# Nanobody replacements against a Rhodoblastus DUF2867 protein

The target is a DUF2867 domain-containing protein from Rhodoblastus.

Target sequence: MGRLQGNRAVCVAPPAACGAALPGHDFADCYEIAVAPDLDAPEAVRRIFANPPRWAAMLMDLRDALVGPFGLKPAPSTGFPVISERPDEVVLGFDDTHLDFRIVARVAGGRATLTTLVRRHNIWGRLYLAAVTPFHRRIARAFAERMA

Starting nanobody binder, numbered sequentially along the chain: QVQLQESGGGLVAAGGSLRLSCAASGNTRFINDMGWYRQAPGKERELVASIRSGGNTYYADSVKGRFTISRDNAKNTVYLAMASLKPEDTAVYYCAAAVGLRIRSGPLRASEYDYWGQGTQVTVSS

The two are predicted to dock like this:
Amino acid sequence: MGRLQGNRAVCVAPPAACGAALPGHDFADCYEIAVAPDLDAPEAVRRIFANPPRWAAMLMDLRDALVGPFGLKPAPSTGFPVISERPDEVVLGFDDTHLDFRIVARVAGGRATLTTLVRRHNIWGRLYLAAVTPFHRRIARAFAERMA
Amino acid sequence: QVQLQESGGGLVAAGGSLRLSCAASGNTRFINDMGWYRQAPGKERELVASIRSGGNTYYADSVKGRFTISRDNAKNTVYLAMASLKPEDTAVYYCAAAVGLRIRSGPLRASEYDYWGQGTQVTVSS
Repeated sequence: MGRLQGNRAVCVAPPAACGAALPGHDFADCYEIAVAPDLDAPEAVRRIFANPPRWAAMLMDLRDALVGPFGLKPAPSTGFPVISERPDEVVLGFDDTHLDFRIVARVAGGRATLTTLVRRHNIWGRLYLAAVTPFHRRIARAFAERMA
Repeated sequence: QVQLQESGGGLVAAGGSLRLSCAASGNTRFINDMGWYRQAPGKERELVASIRSGGNTYYADSVKGRFTISRDNAKNTVYLAMASLKPEDTAVYYCAAAVGLRIRSGPLRASEYDYWGQGTQVTVSS
């Protein structure tokens, strides 16, 4: 069964356990969605990888084209490496000169969460995050819904 | 760590066919993109074809209609079926794989691939 009609991700408080993925983070948000009770985190993340929404890919390409000339590094050209993997949690992310970034996928009790953590290093990291936050929220919600 | 092993290269007459295989081993769970590049002597490496884990494929214009990329996710293996081969297809063919989440509207750039095979020679005689 694919994604259920009407099953939408909702913005929730990030799980406390996610803070360990990026100590000292200064931004966090989280989207939660109902999932099959037997889903594990690696499979949830694989669903995101397999079929990212085309509009999200176009926005990432546009962002990369716009921010590159100003010295703001987009997500690294290598994407979002997997940092750690457990049946109940996968952490993806990277460190950069302007900001550090983590995506934490957790699954438990028929629910999945996708948490974004950021630690900003300078004014350019702060300006970048402010500019992309509305797009980020749409992308994060869409990715969370892909886990179901 | 991922290792890529190409096979299936060789010498073939123009108009002939070959099938390349690339088996991935090691920590393969999060391989999302796999592809084939080729490099002729004195030329830069160029994309031939690529495939995502979800099945989406991309082809260079010079091979479209003649080459087919396919993937067996259970075996972590990507294939390149090459038909109607031409002498200009002569090159070393490299398998490449990218691990982790890659969000692109088109094929990945070569710099986005994390792992590369040793290459296999394909020679098409006239």

All structures and binding outcomes here are computed predictions, not measurements.

## Leucine 101 to isoleucine

Can the binder's CDR3 take an isomer of leucine? The variant is less likely to bind, by the model. Leu101 packs against the target's Ile48, Phe49, Phe80 and Phe143 and makes a backbone hydrogen bond with Phe80. Isoleucine, which branches nearer the backbone, may fit poorly here, and no reliable pose emerges.

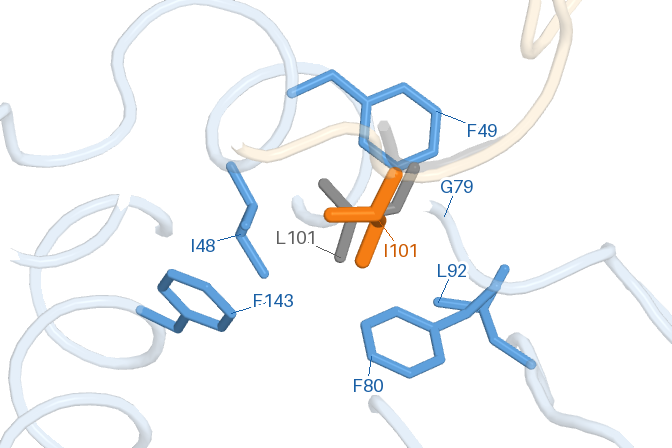
Leucine 101 to isoleucine near the target's Phe49 and Phe80, with the old side chain gray, the new one orange and target residues blue. Each close-up shows one of several predicted models, with close polar atoms joined by dashes; the text follows the consensus of the predictions, so the two can differ.

## Asparagine 32 to serine, glycine 54 to phenylalanine, leucine 101 to phenylalanine, isoleucine 103 to tyrosine

What happens when all three CDRs change? Predicted binding is weaker. Originally, Asn32 rests on the target's Phe49, and Ile103 on its Ala57, Met60 and Phe143. The added rings may crowd the interface, but the placement is too uncertain to tell.

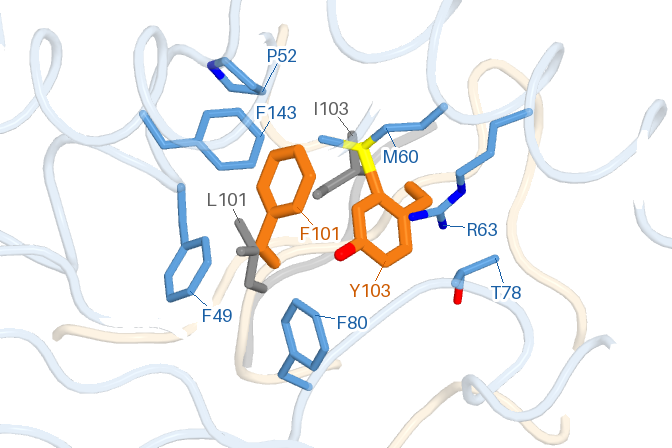
Isoleucine 103 to tyrosine and leucine 101 to phenylalanine, by the target's Phe49, Met60 and Phe143.

## Glycine 54 to arginine, glycine 100 to methionine, arginine 104 to tryptophan, arginine 109 to glutamate

Do added bulk and rearranged charges suit CDR2 and CDR3? The variant scores below the starting design and has no dependable pose. Tryptophan cannot reproduce Arg104's salt bridge with the target's Asp64, though the other replacements, at positions that only graze the target, may also contribute.

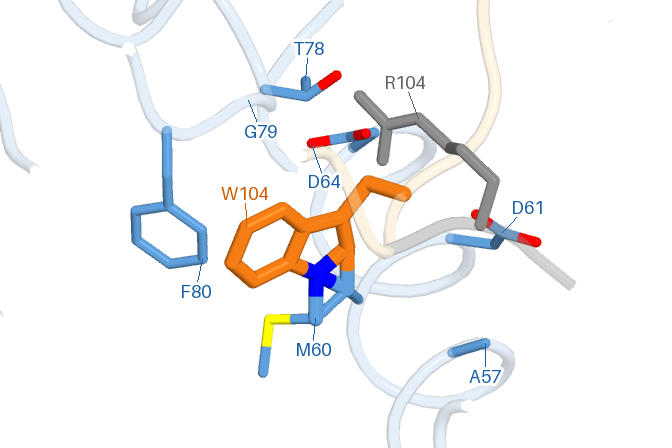
Arginine 104 to tryptophan near the target's Asp61 and Asp64.

## Glycine 54 to arginine, leucine 101 to glycine, arginine 102 to asparagine, aspartate 114 to arginine

How does this CDR2 and CDR3 combination fare? It comes out behind in the prediction, with its position unresolved. Glycine removes Leu101's hydrophobic side chain, and asparagine shortens Arg102, which lies along the target's Thr78 and Gly79. Either could matter.

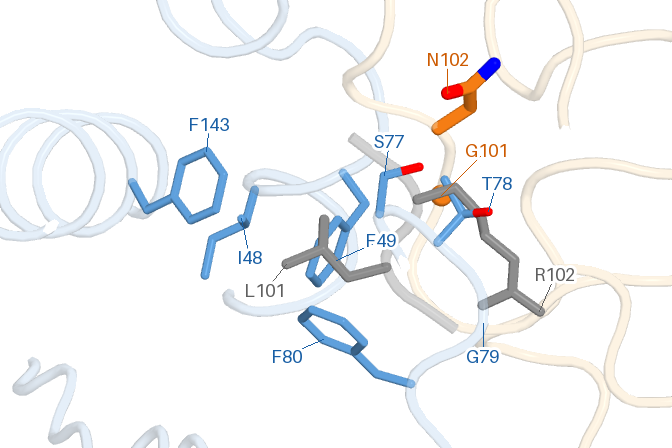
Leucine 101 to glycine and arginine 102 to asparagine, by the target's Thr78, Gly79 and Phe80.

## Leucine 101 to glutamine

Can this CDR3 position be polar? Predicted binding weakens, and the model finds no convincing pose. Leucine's surroundings on the target are hydrophobic, so a buried amide would probably lack hydrogen-bond partners.

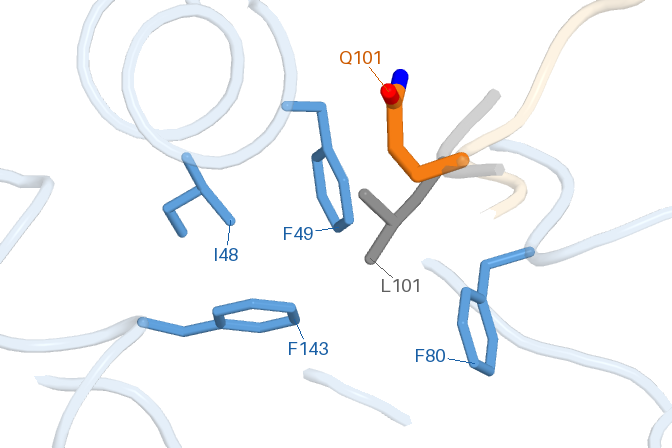
Leucine 101 to glutamine among the target's Ile48, Phe49, Phe80 and Phe143.

## Phenylalanine 30 to lysine

What does a positive charge do here in CDR1? The model rates this variant less likely to bind and cannot place it reliably. Phe30 covers the target's Pro42, Val45, Phe49, Val82, Glu85 and Val90. That mostly nonpolar patch probably suits a charge poorly, even with Glu85 nearby.

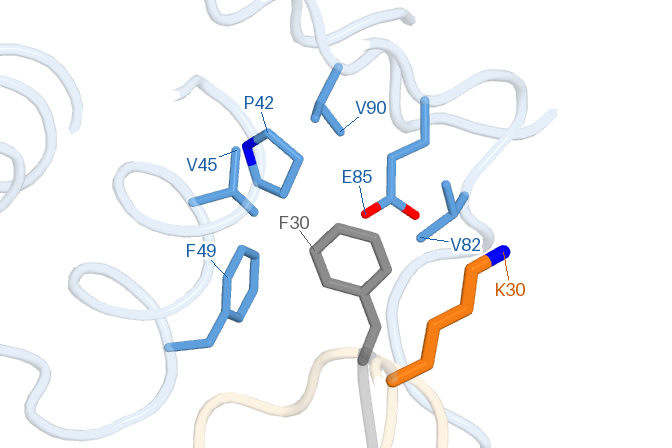
Phenylalanine 30 to lysine beside the target's Pro42, Val82 and Glu85.

## Leucine 101 to phenylalanine, arginine 104 to lysine, glycine 106 to lysine, glutamate 112 to threonine

Does this reworked CDR3 make a difference? It scores about level with the starting design, which stays in place. Phe101 keeps the backbone bond to the target's Phe80 and shifts its packing toward Val45, Arg46, Val82 and Leu92. Lys104 preserves the salt bridge to the target's Asp64, while the binder's Phe30 loses Val45. Gains and losses may cancel.

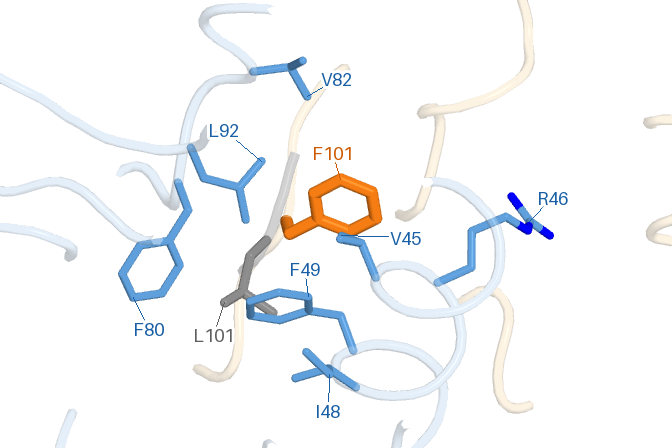
Leucine 101 to phenylalanine near the target's Val45, Phe49 and Leu92.

## Arginine 29 to histidine, serine 105 to threonine, arginine 109 to methionine

What follows from these CDR1 and CDR3 replacements? Predicted binding is weaker, and the pose is uncertain. Arg29 forms salt bridges with the target's Asp40 and Glu85, which a shorter, mostly neutral histidine is unlikely to match. Threonine might also disturb Ser105's hydrogen bonding to the target's Asp61.

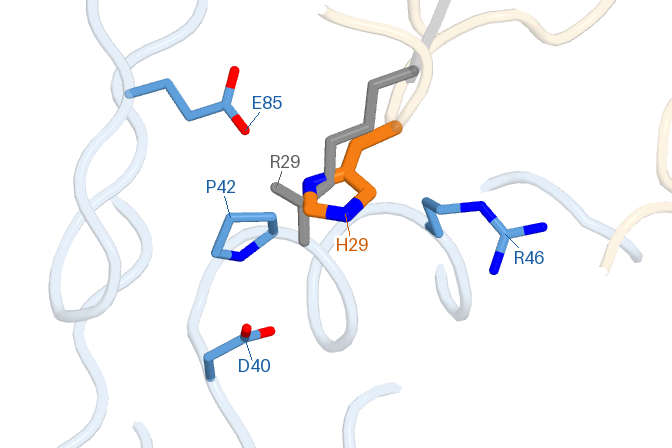
Arginine 29 to histidine near the target's Asp40 and Glu85.

## Asparagine 32 to glutamine

Does a longer amide in CDR1 matter? The variant comes out ahead in the prediction and becomes the best design so far. Gln32 still packs on the target's Phe49 and now hydrogen-bonds to its backbone, which plausibly explains the gain.

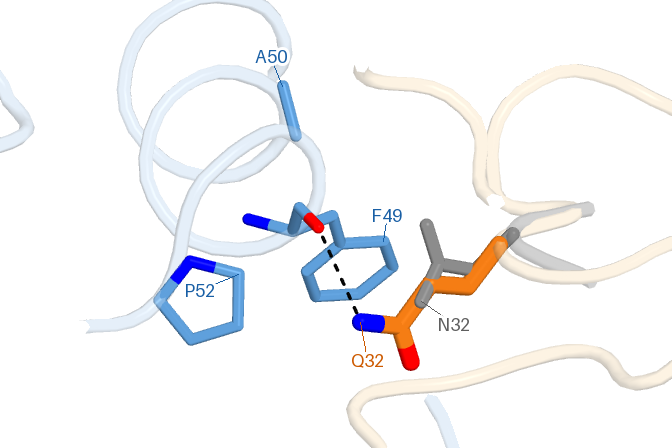
Asparagine 32 to glutamine beside the target's Phe49 and Ala50.

## Glycine 54 to leucine, leucine 101 to tyrosine, serine 111 to threonine

Are larger side chains welcome in CDR2 and CDR3? This variant scores below the best design so far, without a trustworthy pose. Gly54 now has a backbone hydrogen bond with the target's Ala50, which a side chain could disrupt. Tyrosine also brings a hydroxyl to Leu101's hydrophobic site.

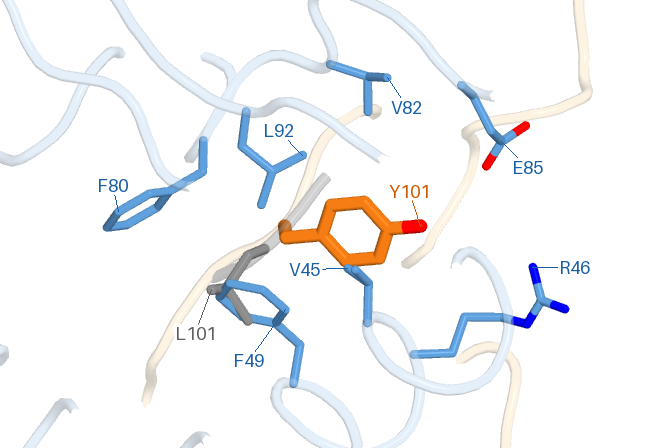
Leucine 101 to tyrosine near the target's Val45, Phe49 and Leu92.

## Leucine 101 to phenylalanine

How does this CDR3 ring do as the sole replacement? It is less likely to bind, by the model. Phe101 packs on the target's Val45, Phe49, Val82 and Leu92, leaving Ile48 and Phe143. The binder's Phe30 meanwhile loses Val45, Phe49 and Val90, so the rings may compete for space in this design.

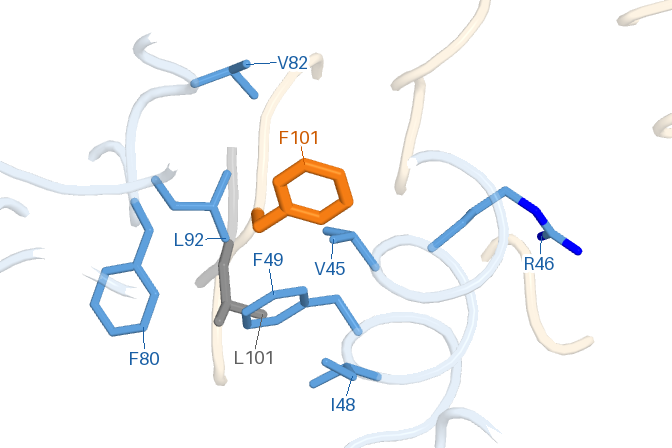
Leucine 101 to phenylalanine among the target's Val45, Phe49, Val82 and Leu92.

## Arginine 29 to glycine, phenylalanine 30 to tyrosine, glycine 54 to histidine

What if CDR1 and CDR2 change together? Predicted binding is far weaker, and no clear pose forms. Glycine gives up Arg29's salt bridges, tyrosine adds a hydroxyl at Phe30's largely nonpolar patch, and histidine may hinder the close approach to the target's Ala50. Their effects cannot be separated.

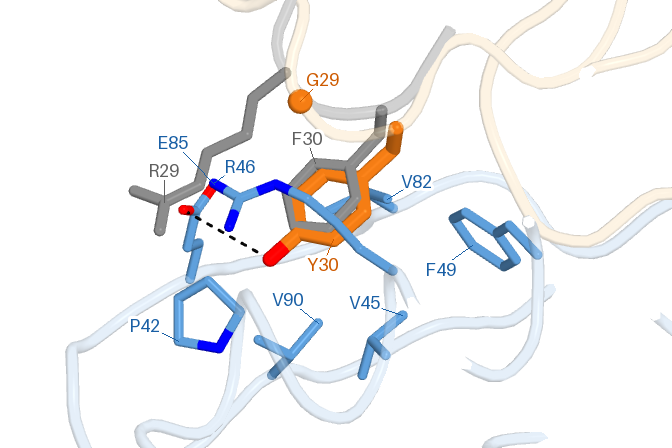
Phenylalanine 30 to tyrosine and arginine 29 to glycine, by the target's Pro42, Val82 and Glu85.

## Arginine 29 to phenylalanine, leucine 101 to aspartate, arginine 102 to lysine

Can the charges in CDR1 and CDR3 be redistributed? The variant falls far behind in the prediction and cannot be placed with confidence. Burying aspartate at Leu101's hydrophobic site is probably costly, and phenylalanine cannot form Arg29's salt bridges.

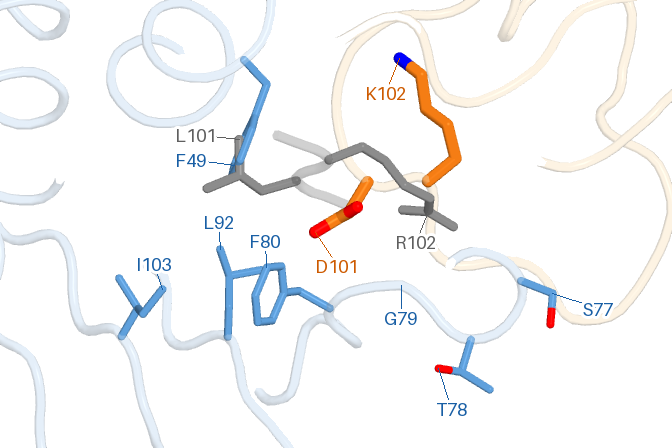
Leucine 101 to aspartate and arginine 102 to lysine, by the target's Phe49, Thr78 and Phe80.

## Serine 53 to arginine, arginine 104 to glutamine, glycine 106 to leucine

What comes of moving an arginine from CDR3 to CDR2? The variant scores above the best design so far, and all three replacements carry forward. Gln104 trades salt bridges with the target's Asp61 and Asp64 for hydrogen bonds to Asp64 and Thr78, plus packing on Met60. Arg53 packs on the target's Ala50 and Arg46, despite the latter's like charge, while Leu106 makes no lasting contact. The broader packing may outweigh the lost charge pairing.

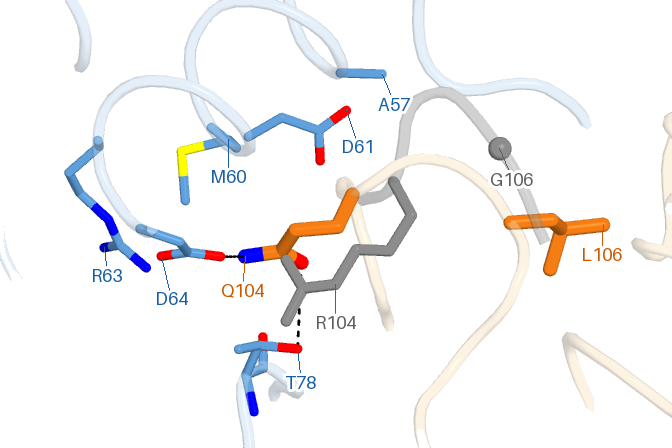
Arginine 104 to glutamine and glycine 106 to leucine, by the target's Met60, Asp64 and Thr78.

## Asparagine 27 to tyrosine, phenylalanine 30 to asparagine, glutamine 32 to asparagine, glycine 100 to threonine

How does a remodelled CDR1 fare alongside one CDR3 replacement? The variant is far more likely to bind, by the model, and becomes the best design so far. Tyr27 and Asn30 hydrogen-bond to the target's Glu85, and Asn32 retains the bond to Phe49's backbone, so that bond does not require glutamine. Thr100 packs along the target's Gly79, Phe80 and Pro81, where glycine made only slight contact. These additions may offset the packing lost at binder positions 30 and 101, though none is tested alone.

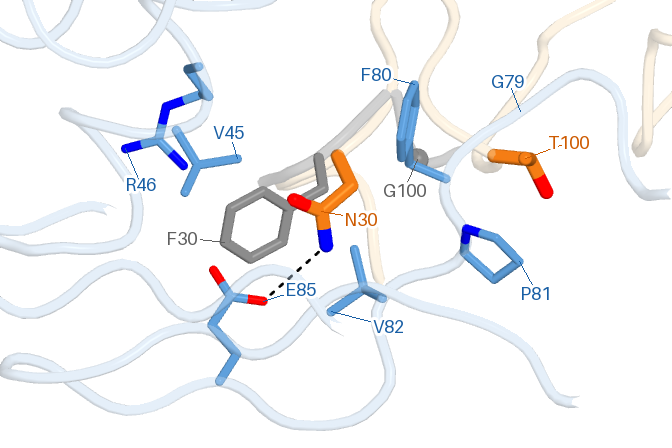
Phenylalanine 30 to asparagine and glycine 100 to threonine, by the target's Phe80, Pro81 and Glu85.

## Asparagine 30 to phenylalanine, glycine 54 to glutamate, leucine 101 to tyrosine

What do two rings and an acid do across the CDRs? The variant scores far below the best design so far, with no settled pose. Glutamate may upset Gly54's backbone bond to the target's Ala50, and tyrosine's hydroxyl may sit badly near its Phe49 and Leu92. Phenylalanine also forfeits Asn30's hydrogen bond.

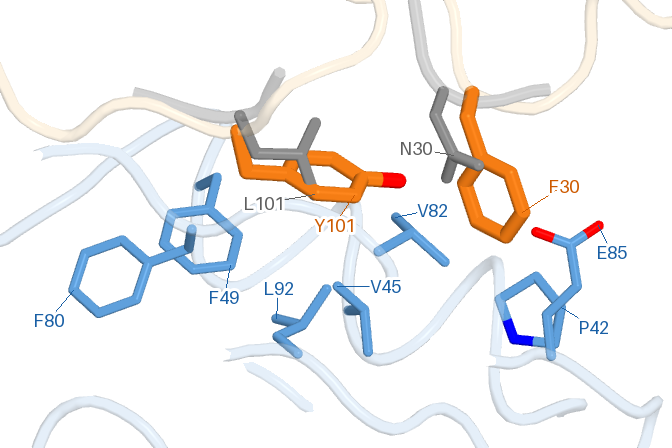
Leucine 101 to tyrosine and asparagine 30 to phenylalanine, by the target's Phe49, Val82 and Leu92.

## Glycine 54 to aspartate, threonine 100 to aspartate, arginine 102 to valine, isoleucine 103 to alanine

Do acids and smaller side chains suit CDR2 and CDR3? Predicted binding is much weaker, and the pose is unreliable. Alanine removes most of Ile103's bulk from the target's Phe49, Pro52, Ala56, Met60 and Phe143. Valine cannot make Arg102's hydrogen bond to the target's Thr78, and Asp100 puts a charge where threonine packs. Any of these could contribute.

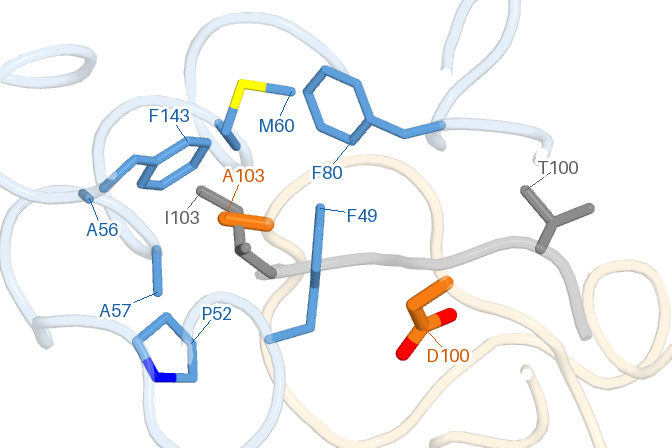
Isoleucine 103 to alanine and threonine 100 to aspartate, laid onto the earlier design's pose by the target's Met60, Phe80 and Phe143.

## Asparagine 30 to phenylalanine, valine 99 to threonine, leucine 101 to phenylalanine

What happens with phenylalanines in both CDR1 and CDR3? The variant comes out ahead in the prediction and is kept. Phe30 covers the target's Pro42, Val82, Glu85 and Val90, while Phe101 adds Val45 and Val82 to leucine's contacts with Phe49 and Leu92. Position 99 has no steady contact before or after. The same rings fare worse in an earlier design, so the surrounding replacements may help them fit, though the contacts do not show how.

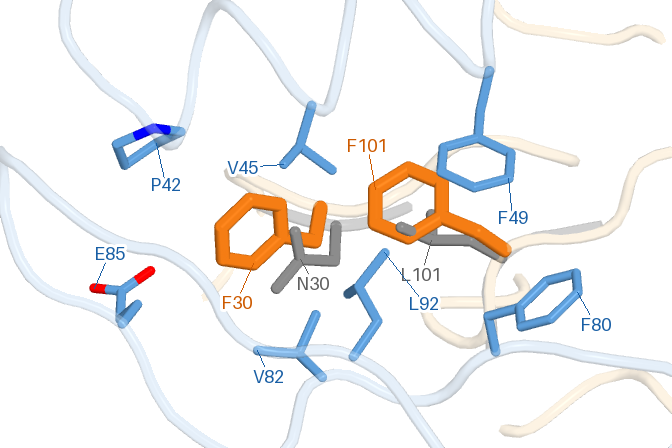
Leucine 101 to phenylalanine and asparagine 30 to phenylalanine, by the target's Val45, Phe49, Val82 and Val90.

## What the target wants from a binder

That last variant is the best overall, with a confidently modelled interface and predicted binding far stronger than at the start. It carries Tyr27, Arg53, Thr99, Thr100, Phe101, Gln104 and Leu106.

Final sequence: QVQLQESGGGLVAAGGSLRLSCAASGYTRFINDMGWYRQAPGKERELVASIRRGGNTYYADSVKGRFTISRDNAKNTVYLAMASLKPEDTAVYYCAAATTFRIQSLPLRASEYDYWGQGTQVTVSS

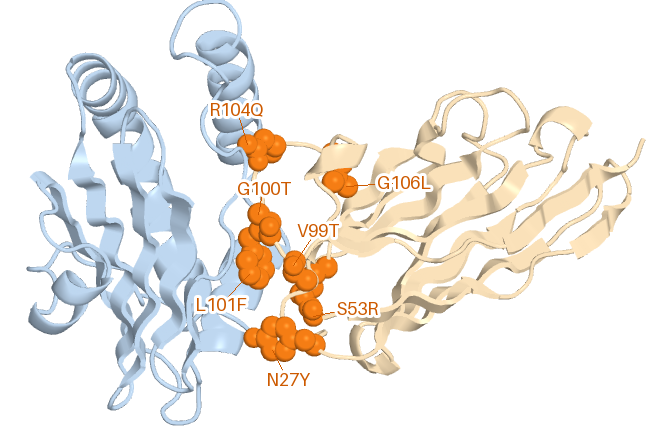
The final complex, with the target pale blue, the binder pale orange and side chains that differ from the start as orange spheres.

The predictions favor a hydrophobic center. Binder position 101 takes leucine or, in the right context, phenylalanine against the target's Phe49 and Leu92, with its backbone bonded to Phe80. Ile103 covers the target's Met60 and Phe143, and Phe30 its Pro42, Val82 and Val90, although asparagine also serves at 30.

Around this center, the favored designs use polar partners: Tyr27 and Arg29 for the target's Glu85, an amide at 32 for Phe49's backbone, Arg102 for Thr78, Gln104 for Asp64 and Ser105 for Asp61. Thr100 and Arg53 add packing at the edges.

The clearest choices to avoid, by the model, are isoleucine or glutamine at 101 and lysine at 30. Tyrosine or aspartate at 101 and any replacement of Gly54, Arg29, Arg102 or Ile103 appear only in variants predicted to bind more weakly, but always with other changes, so those warnings are less certain.